# Editing a nanobody against a Cytophagales tetratricopeptide repeat protein

The target was a tetratricopeptide repeat domain protein from Cytophagales, or possibly one domain of it. The site was a mostly helical surface mixing hydrophobic, polar and charged side chains.

Target sequence: MFTLKVRLLLGTAALLATVFSLFYQNYPSTILYIACIAVLVVGYYRNGTVWLALQQLRRQKYDKANEYLSEIKQPERLAKSQKGYYYFIKAFVAMSKDDIHTAETMFNQALEFGVRTQNNEALVYLHLADIKVVHKDKAAAEAYLQKLQALKYRANLQSFINEVNEGVAEL

Starting nanobody (VHH): QVQLQESGGGLVQPGGSLRLSCAASGSISDIRSVGWYRQPPGKQREWVATISKKGTIRYADSVKGRFAISRDNAKNTVYLQMNDLKPEDTAVYYCNARSLIGESWGQGTQVTVSS

Co-folded model of the target and the binder:
């Protein structure tokens, strides 16, 4: 996956090579360069920088992850699985800034398009439950925790699960 | 990734006091909460106290009223003041920091309460 700057650099080089190959009437090379440009354009619209942003999220670098996502000008054109992770990452960026309303909306969008692993799905339900505890909605928090309990998740979520359960019990 | 270092452990008489410190290094902007856990000899690690990013404090029932958790954001340090220590408080005490997607642990500090 490439950043927008790298894609523009490669695209400019390919465009110049296309013009050069047309000028010398080298049509097989021209077709190759046009195909390279098409691959770059399709790759940009279908995948964007979501994978790069996901890697930064895993490193807990939320501002850098958001920087990569901001390079995506048309998120609606992403592949469905990439949309799911786009919203997943956006939700954590919003959480890192205490923007609870944006985070909740983005978590629900991530569930709508889907995330690939049960651990990531569990993490979404866990945060949605925590948001409902903050808003004092016991029934909604319990519903999210029930959905989380049906999933397989990593042990490193268990202390947070315990904290959210205690928060629900105090409502 | 945040690295955690505990300090302040040692040997103390019953009824005594200790203050544990947990210093964080690396990026802490995304830490949701910091807590203390302990592992008594031959037992499972158990939760002691947690302080959230917003300052909400929670204690295990076994330490409530005796332990106080506090936080110094300027020093990136979380403290556990342990008063009226009892032999059952003997354990390795671990600092735990939770982010939005996981958690980190310190190496632990030994607290021994004995006559």
């Amino acid at each position: 996956m490439f950043t927008l700057k790298v894609r523009l650099l490669l695209g400019t080089a390919a465009l110049l090579a296309t013009v050069f190959s047309l000028f010398y009437q080298n049509y097989p090379s021209t077709i190759l360069y046009i195909a390279c440009i098409a691959v770059l354009v399709v790759g940009y619209y279908r995948n964007g920088t979501v994978w790069l942003a996901l890697q930064q999220l895993r490193r807990q670098k939320y501002d850098k992850a958001n920087e990569y996502l901001s390079e995506i000008k048309q998120p609606e054109r992403l592949a469905k699985s990439q949309k799911g992770y786009y919203y997943f990452i956006k939700a954590f960026v919003a959480m890192s800034k205490d923007d609870i309303h944006t985070a909740e909306t983005m978590f629900n969008q991530a569930l709508e398009f889907g995330v690939r692993t049960q651990n990531n799905e569990a993490l979404v339900y866990l945060h949605l439950a925590d948001i409902k505890v903050v808003h004092k909605d016991k029934a909604a928090a319990e519903a999210y925790l029930q959905k989380l309990q049906a999933l397989k998740y990593r042990a490193n979520l268990q202390s947070f699960i315990n904290e959210v359960n205690e928060g629900v019990a105090e409502l | 990734q945040v690295q955690l270092q505990e300090s302040g452990g040692g040997l103390v008489q019953p009824g005594g006091s200790l203050r544990l410190s947990c210093a964080a290094s690396g990026s802490i902007s995304d830490i949701r909460s910091v807590g203390w856990y302990r592992q008594p000899p031959g037992k499972q690690r158990e939760w002691v106290a947690t302080i959230s990013k917003k300052g909400t404090i929670r204690y295990a029932d076994s330490v409530k009223g005796r332990f106080a958790i506090s936080r110094d954001n300027a020093k990136n340090t979380v403290y556990l003041q342990m008063n009226d220590l009892k032999p059952e408080d003997t354990a390795v005490y671990y600092c735990n920091a939770r982010s939005l997607i996981g958690e980190s642990w310190g190496q632990g500090t030994q607290v021994t309460v004995s006559s």

Numbering runs sequentially along each chain, without an antibody scheme. All structures and effects on binding came from computation, and none was measured.

At the start, CDR3 made most of the contacts. Binder L100 and I101 lay against a largely hydrophobic patch around target F92, while binder R98 formed a salt bridge with target E163.

## Trial 1: R58N + I101R

Binder R58, in CDR2, had no stable contact, while I101 rested against target R58, Q60, F92 and L123. The pair ranked far worse than the starting design.

No reliable pose emerged. Putting a positive charge among hydrophobic groups and beside a target arginine was a plausible cause, but the edits were not tested separately.

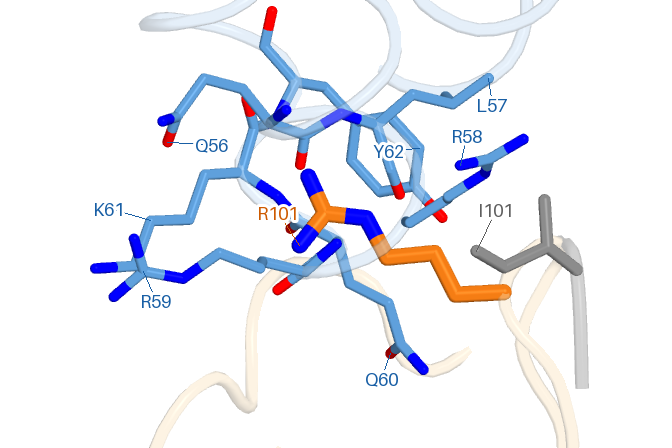
I101R laid onto the earlier pose near target L57, R58, Q60 and Y62, with the old side chain gray, the new one orange and target residues blue. Only one of the repeated predictions is pictured each time, with dashes for its possible hydrogen bonds; the text counts only contacts that most of the models share.

## Trial 2: G102D

Binder G102, in CDR3, only grazed target N156. Predicted affinity increased with aspartate, and this variant became the current lead.

D102 lightly touched target Q60 and N156. Binder W105 gained packing on target S159, while binder D30 left target Y62. Aspartate may have suited these polar neighbors or made the loop less flexible than glycine did.

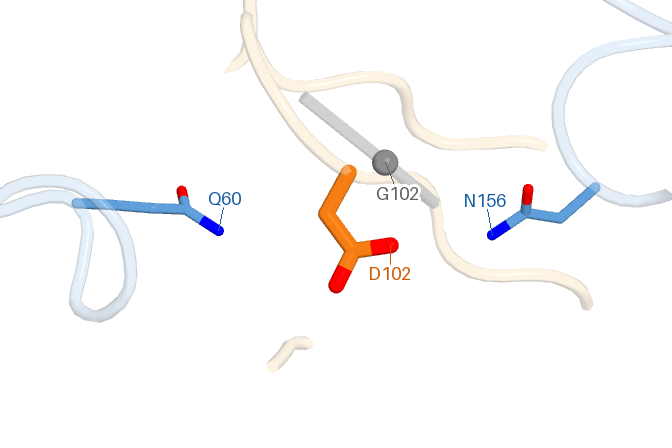
G102D with target Q60 and N156.

## Trial 3: R58Y

In the current lead, binder R58 formed a salt bridge with target E163. Tyrosine ranked far better and was carried forward.

The pose shifted, leaving Y58 just touching target E166. Binder S33 gained a hydrogen bond to target E163, while binder T50, R98 and I101 each lost a contact. The benefit probably came from the new seating as a whole, since the ring itself touched so little in this model.

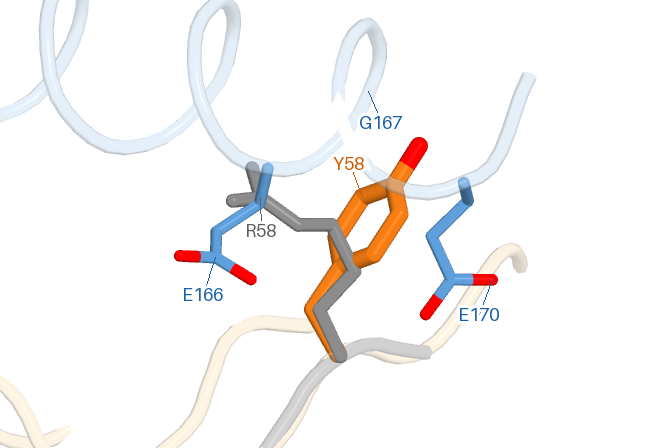
R58Y near target E166, G167 and E170, with the old binder laid onto the new pose.

## Trial 4: D30E

Binder D30, in CDR1, no longer had a consistent partner. Lengthening it left predicted affinity about the same, and the edit was not kept.

E30 found no partner either, consistent with a position contributing little. A new hydrogen bond from binder T50 to target N162 brought no clear benefit.

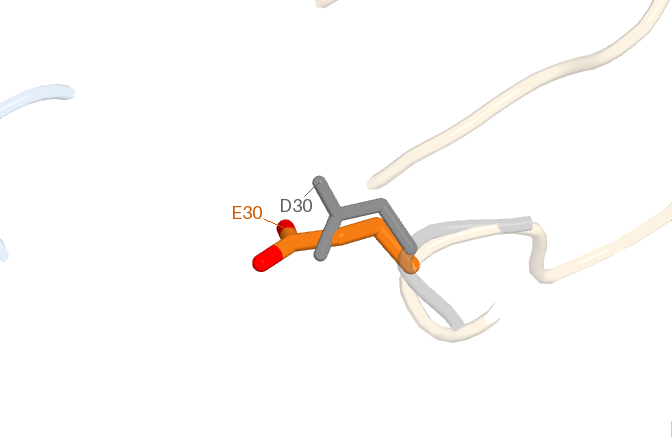
D30E, with the old binder laid onto the new pose and no target residue close enough to draw.

## Trial 5: S52T + T56K

Neither of these binder CDR2 residues held a steady contact with the target. Together the edits ranked better, and both entered the current lead.

K56 formed a salt bridge with target E170, and T52 brushed target E163. A long, positive side chain reaching an acidic helix face was the likelier explanation, although neither edit was tried alone.

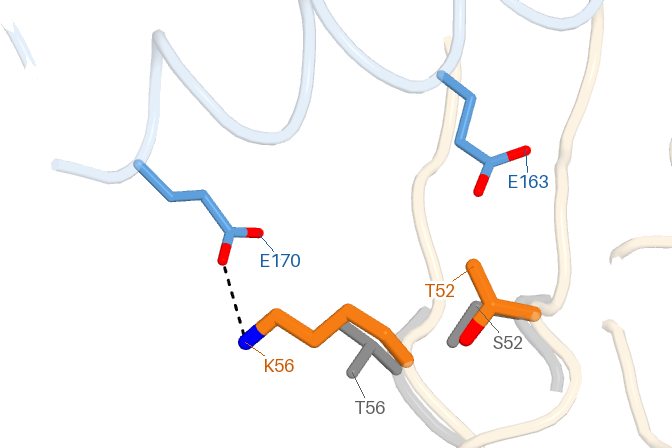
S52T + T56K with target E163 and E170.

## Trial 6: L100V

Binder L100 nestled against target Y62, F92, M95, S96 and H127, with a backbone hydrogen bond to H127. Predicted affinity was lower with valine.

V100 kept the hydrogen bond and most neighbors but no longer reached S96. Binder I101 gained contact with target L57. The shorter side chain probably filled the space less completely.

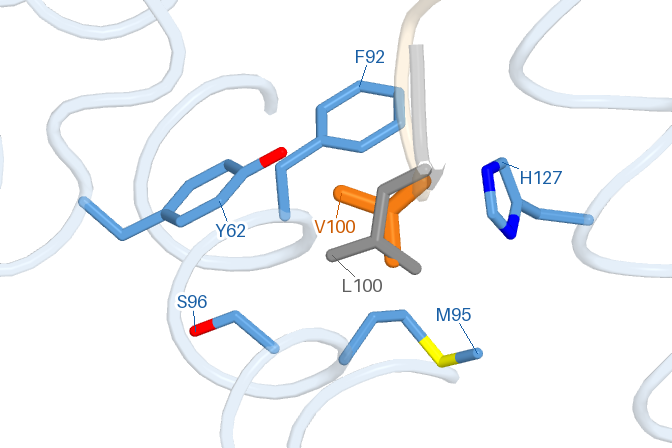
L100V among target Y62, F92, M95, S96 and H127.

## Trial 7: Y58H

By now, binder Y58 lay across target E166, G167 and E170. The histidine variant ranked worse than the current lead.

H58 still rested on E166 and made a hydrogen bond to E170, but lost the packing on G167 and E170. Glycine leaves a helix surface open, and tyrosine's larger ring probably covered it better.

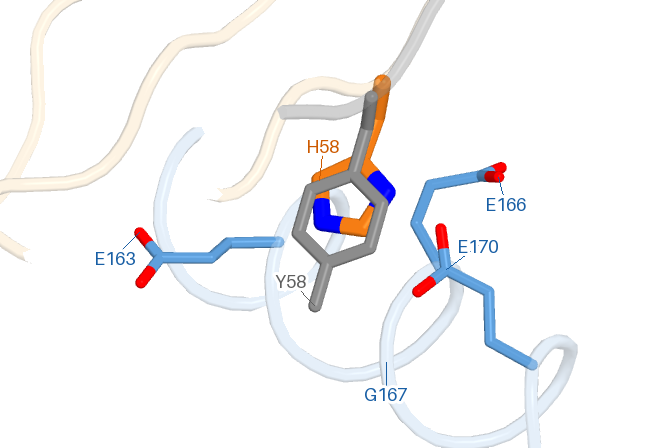
Y58H with target E163, E166, G167 and E170.

## Trial 8: V34L

Binder V34, in CDR1, made no lasting contact with the target. The ranking was essentially unchanged, so valine stayed.

L34 also remained out of contact, suggesting that a little extra bulk here mattered little to the interface.

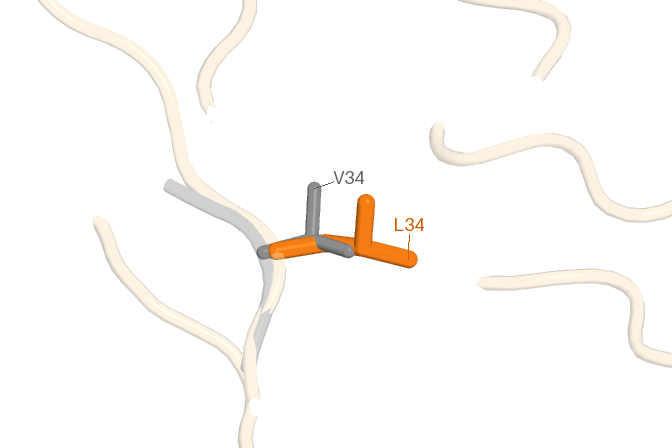
V34L, with no target residue near enough to draw.

## Trial 9: T52N

Binder T52 sat at the fringe of target E163. Asparagine left predicted affinity roughly level and was not adopted.

N52 made the same glancing contact. This edge position apparently tolerated either small polar side chain.

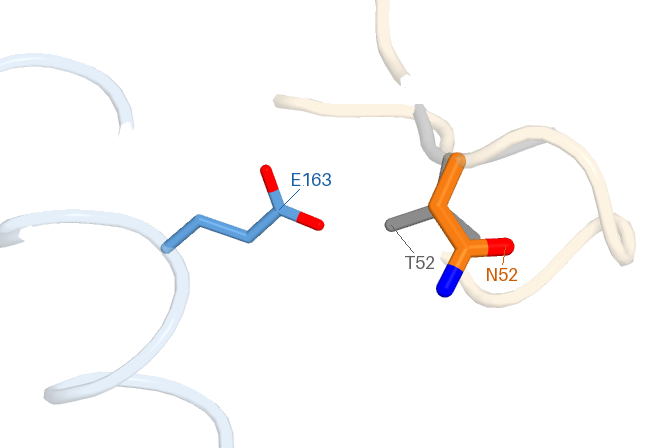
T52N beside target E163.

## Trial 10: Y58D + R98K

Binder Y58 covered target E166, G167 and E170, while binder R98 leaned on target F160 and paired with E163. Predicted affinity decreased sharply.

The pose moved: D58 had no stable contact, and K98 only skimmed target S159 and E163. Binder R32 took over F160 and E163, but binder S33, Y37 and W47 lost contacts. Aspartate may have been repelled by the glutamates, and lysine lacks arginine's flat, multi-donor tip. Their shares of the loss could not be separated.

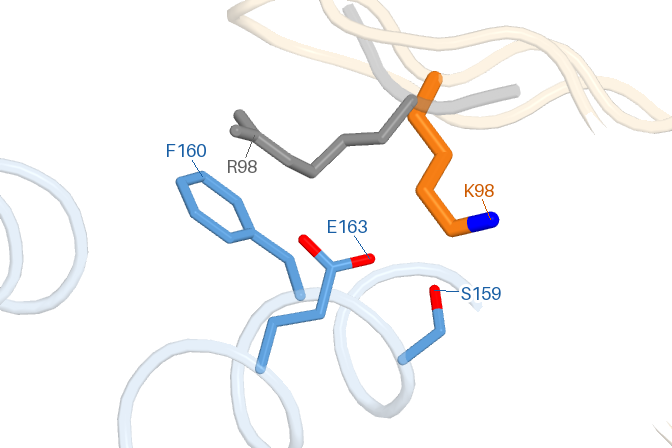
R98K with target S159, F160 and E163.

## Trial 11: R98A

Binder R98 supplied both packing on target F160 and the salt bridge to E163. Trimming it to alanine ranked worse.

A98 made only faint contact with target S159. Binder R32 again stepped in at F160 and E163, and binder D30 returned to target Y62. This substitute arginine may have softened the loss without fully replacing R98.

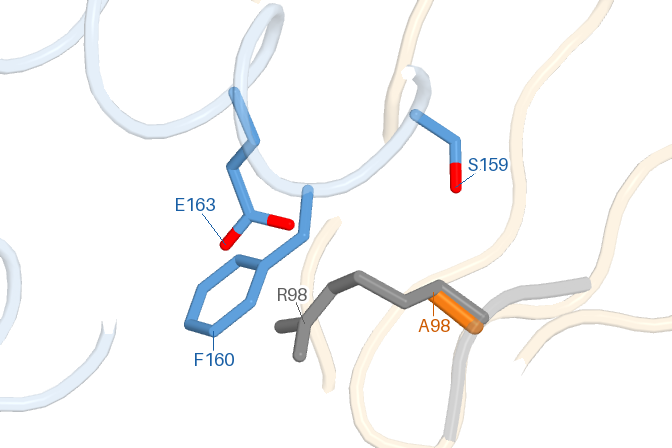
R98A near target S159, F160 and E163.

## Trial 12: L100Y

Binder L100 filled the space among target Y62, F92, M95, S96 and H127. With tyrosine, predicted affinity was much lower.

Y100 kept the backbone bond to H127 and added a hydrogen bond to the M95 backbone, but lost Y62 and S96. Binder R98 lost its salt bridge, and binder Y37 and N96 lost hydrogen bonds, despite new contacts from binder R32. The ring was probably too bulky. Alongside valine, this suggested a close size requirement.

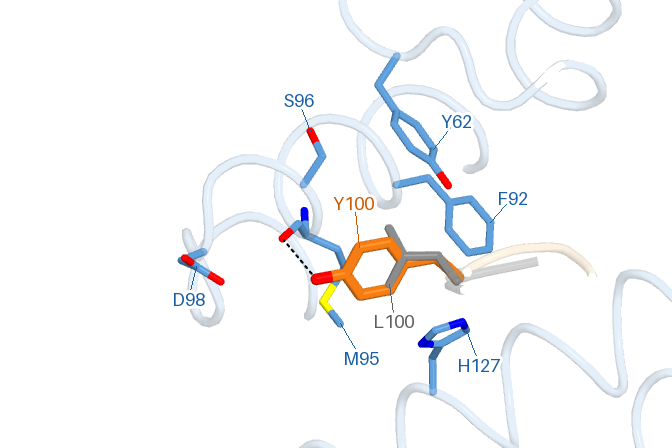
L100Y with target Y62, F92, M95, S96, D98 and H127.

## Trial 13: T50K

Binder T50, in CDR2, made marginal contact with target E163. Lysine here ranked far worse.

K50 did pack against E163 and form a salt bridge with it. However, three binder-to-target contacts disappeared: Y37 to N162, K56 to E170 and Y58 to E166. Accommodating the long side chain probably cost its neighbors more than the charge pair returned.

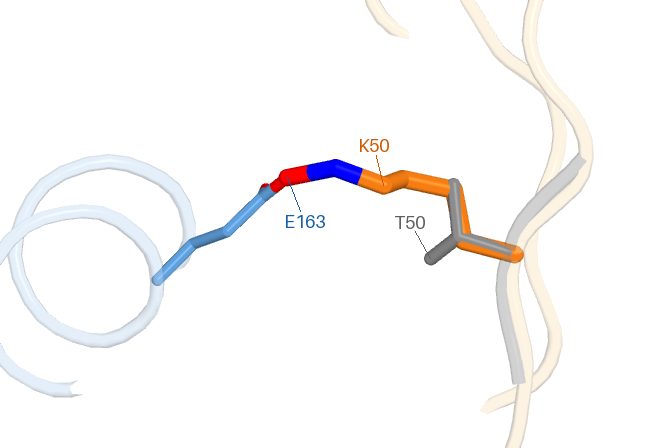
T50K beside target E163, with the old binder laid onto the new pose.

## Trial 14: Y58R

Binder Y58 spanned target E166, G167 and E170. Restoring the original arginine caused a large decrease in predicted affinity.

Binder R58 touched E166 and formed a salt bridge with E170, but did not cover G167. Binder Y37 and N96 lost their hydrogen bonds, while binder R32 gained contacts. As with histidine, a polar link to E170 apparently could not replace tyrosine's broad packing.

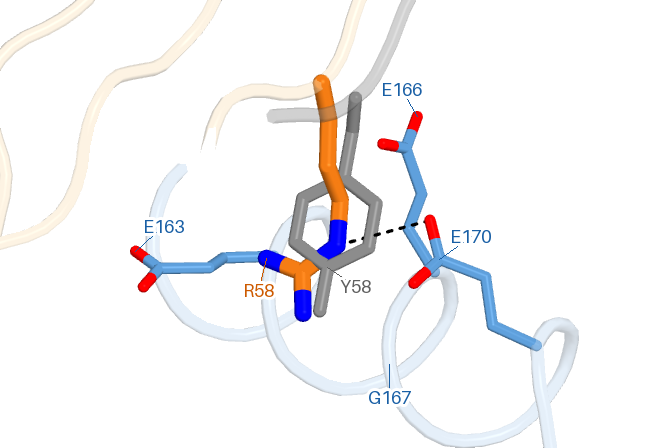
Y58R with target E163, E166, G167 and E170.

## Trial 15: R32E + L100T

Binder R32, in CDR1, lightly touched target M95 and S96, beside the patch occupied by binder L100. The combination ranked far worse.

In a shifted pose, E32 grazed target Q60 and Y62. T100 packed on target L57 and F92 and hydrogen-bonded to Y62, while binder I101 traded target F92 and L123 for L57. A small polar residue probably suited the hydrophobic patch poorly, though the charge reversal may also have contributed.

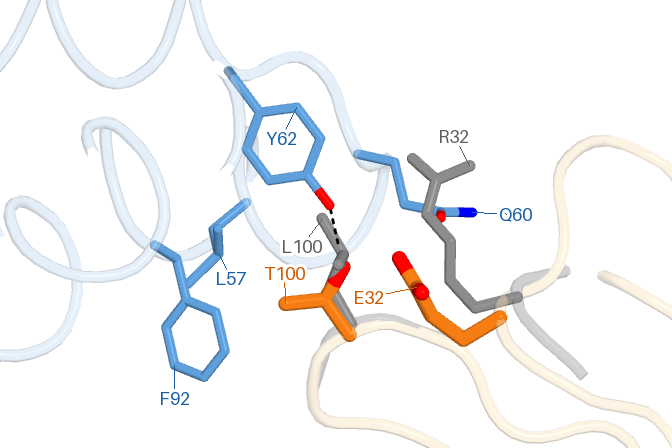
R32E + L100T near target L57, Q60, Y62 and F92, with the old binder laid onto the new pose.

## What this target wants from a binder

The best design came from trial 5 and carried S52T + T56K + R58Y + G102D. It ranked far better than the start, with a confidently predicted interface.

Final sequence: QVQLQESGGGLVQPGGSLRLSCAASGSISDIRSVGWYRQPPGKQREWVATITKKGKIYYADSVKGRFAISRDNAKNTVYLQMNDLKPEDTAVYYCNARSLIDESWGQGTQVTVSS

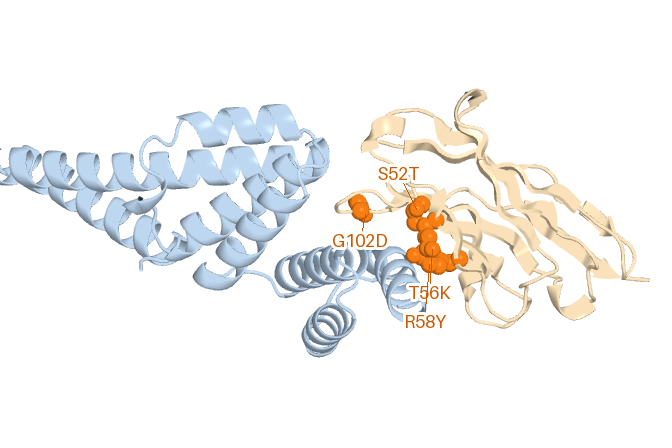
The final complex, with the target pale blue, the binder pale orange and side chains differing from the start as orange spheres.

At the hydrophobic patch around target F92, the predictions favored leucine at binder position 100 over smaller or bulkier replacements. Binder I101 packed alongside it, although its importance was never isolated.

Along the acidic helix, they favored binder R98 against target F160 and E163, and a tyrosine at binder position 58 covering target E166, G167 and E170. Binder K56, which arrived with T52, paired with target E170. Aspartate was preferred to glycine at binder position 102 and hydrogen-bonded to target N156 in the final model. Binder S33, Y37, N96, S99 and E103 supplied further hydrogen bonds, and W47 added packing.

Conservative edits at binder positions 30, 34 and 52 made little difference. The predictions argued against resizing L100, removing R98, or adding positive charge at binder position 50 or 58, where a new salt bridge came at the expense of existing packing and hydrogen bonds.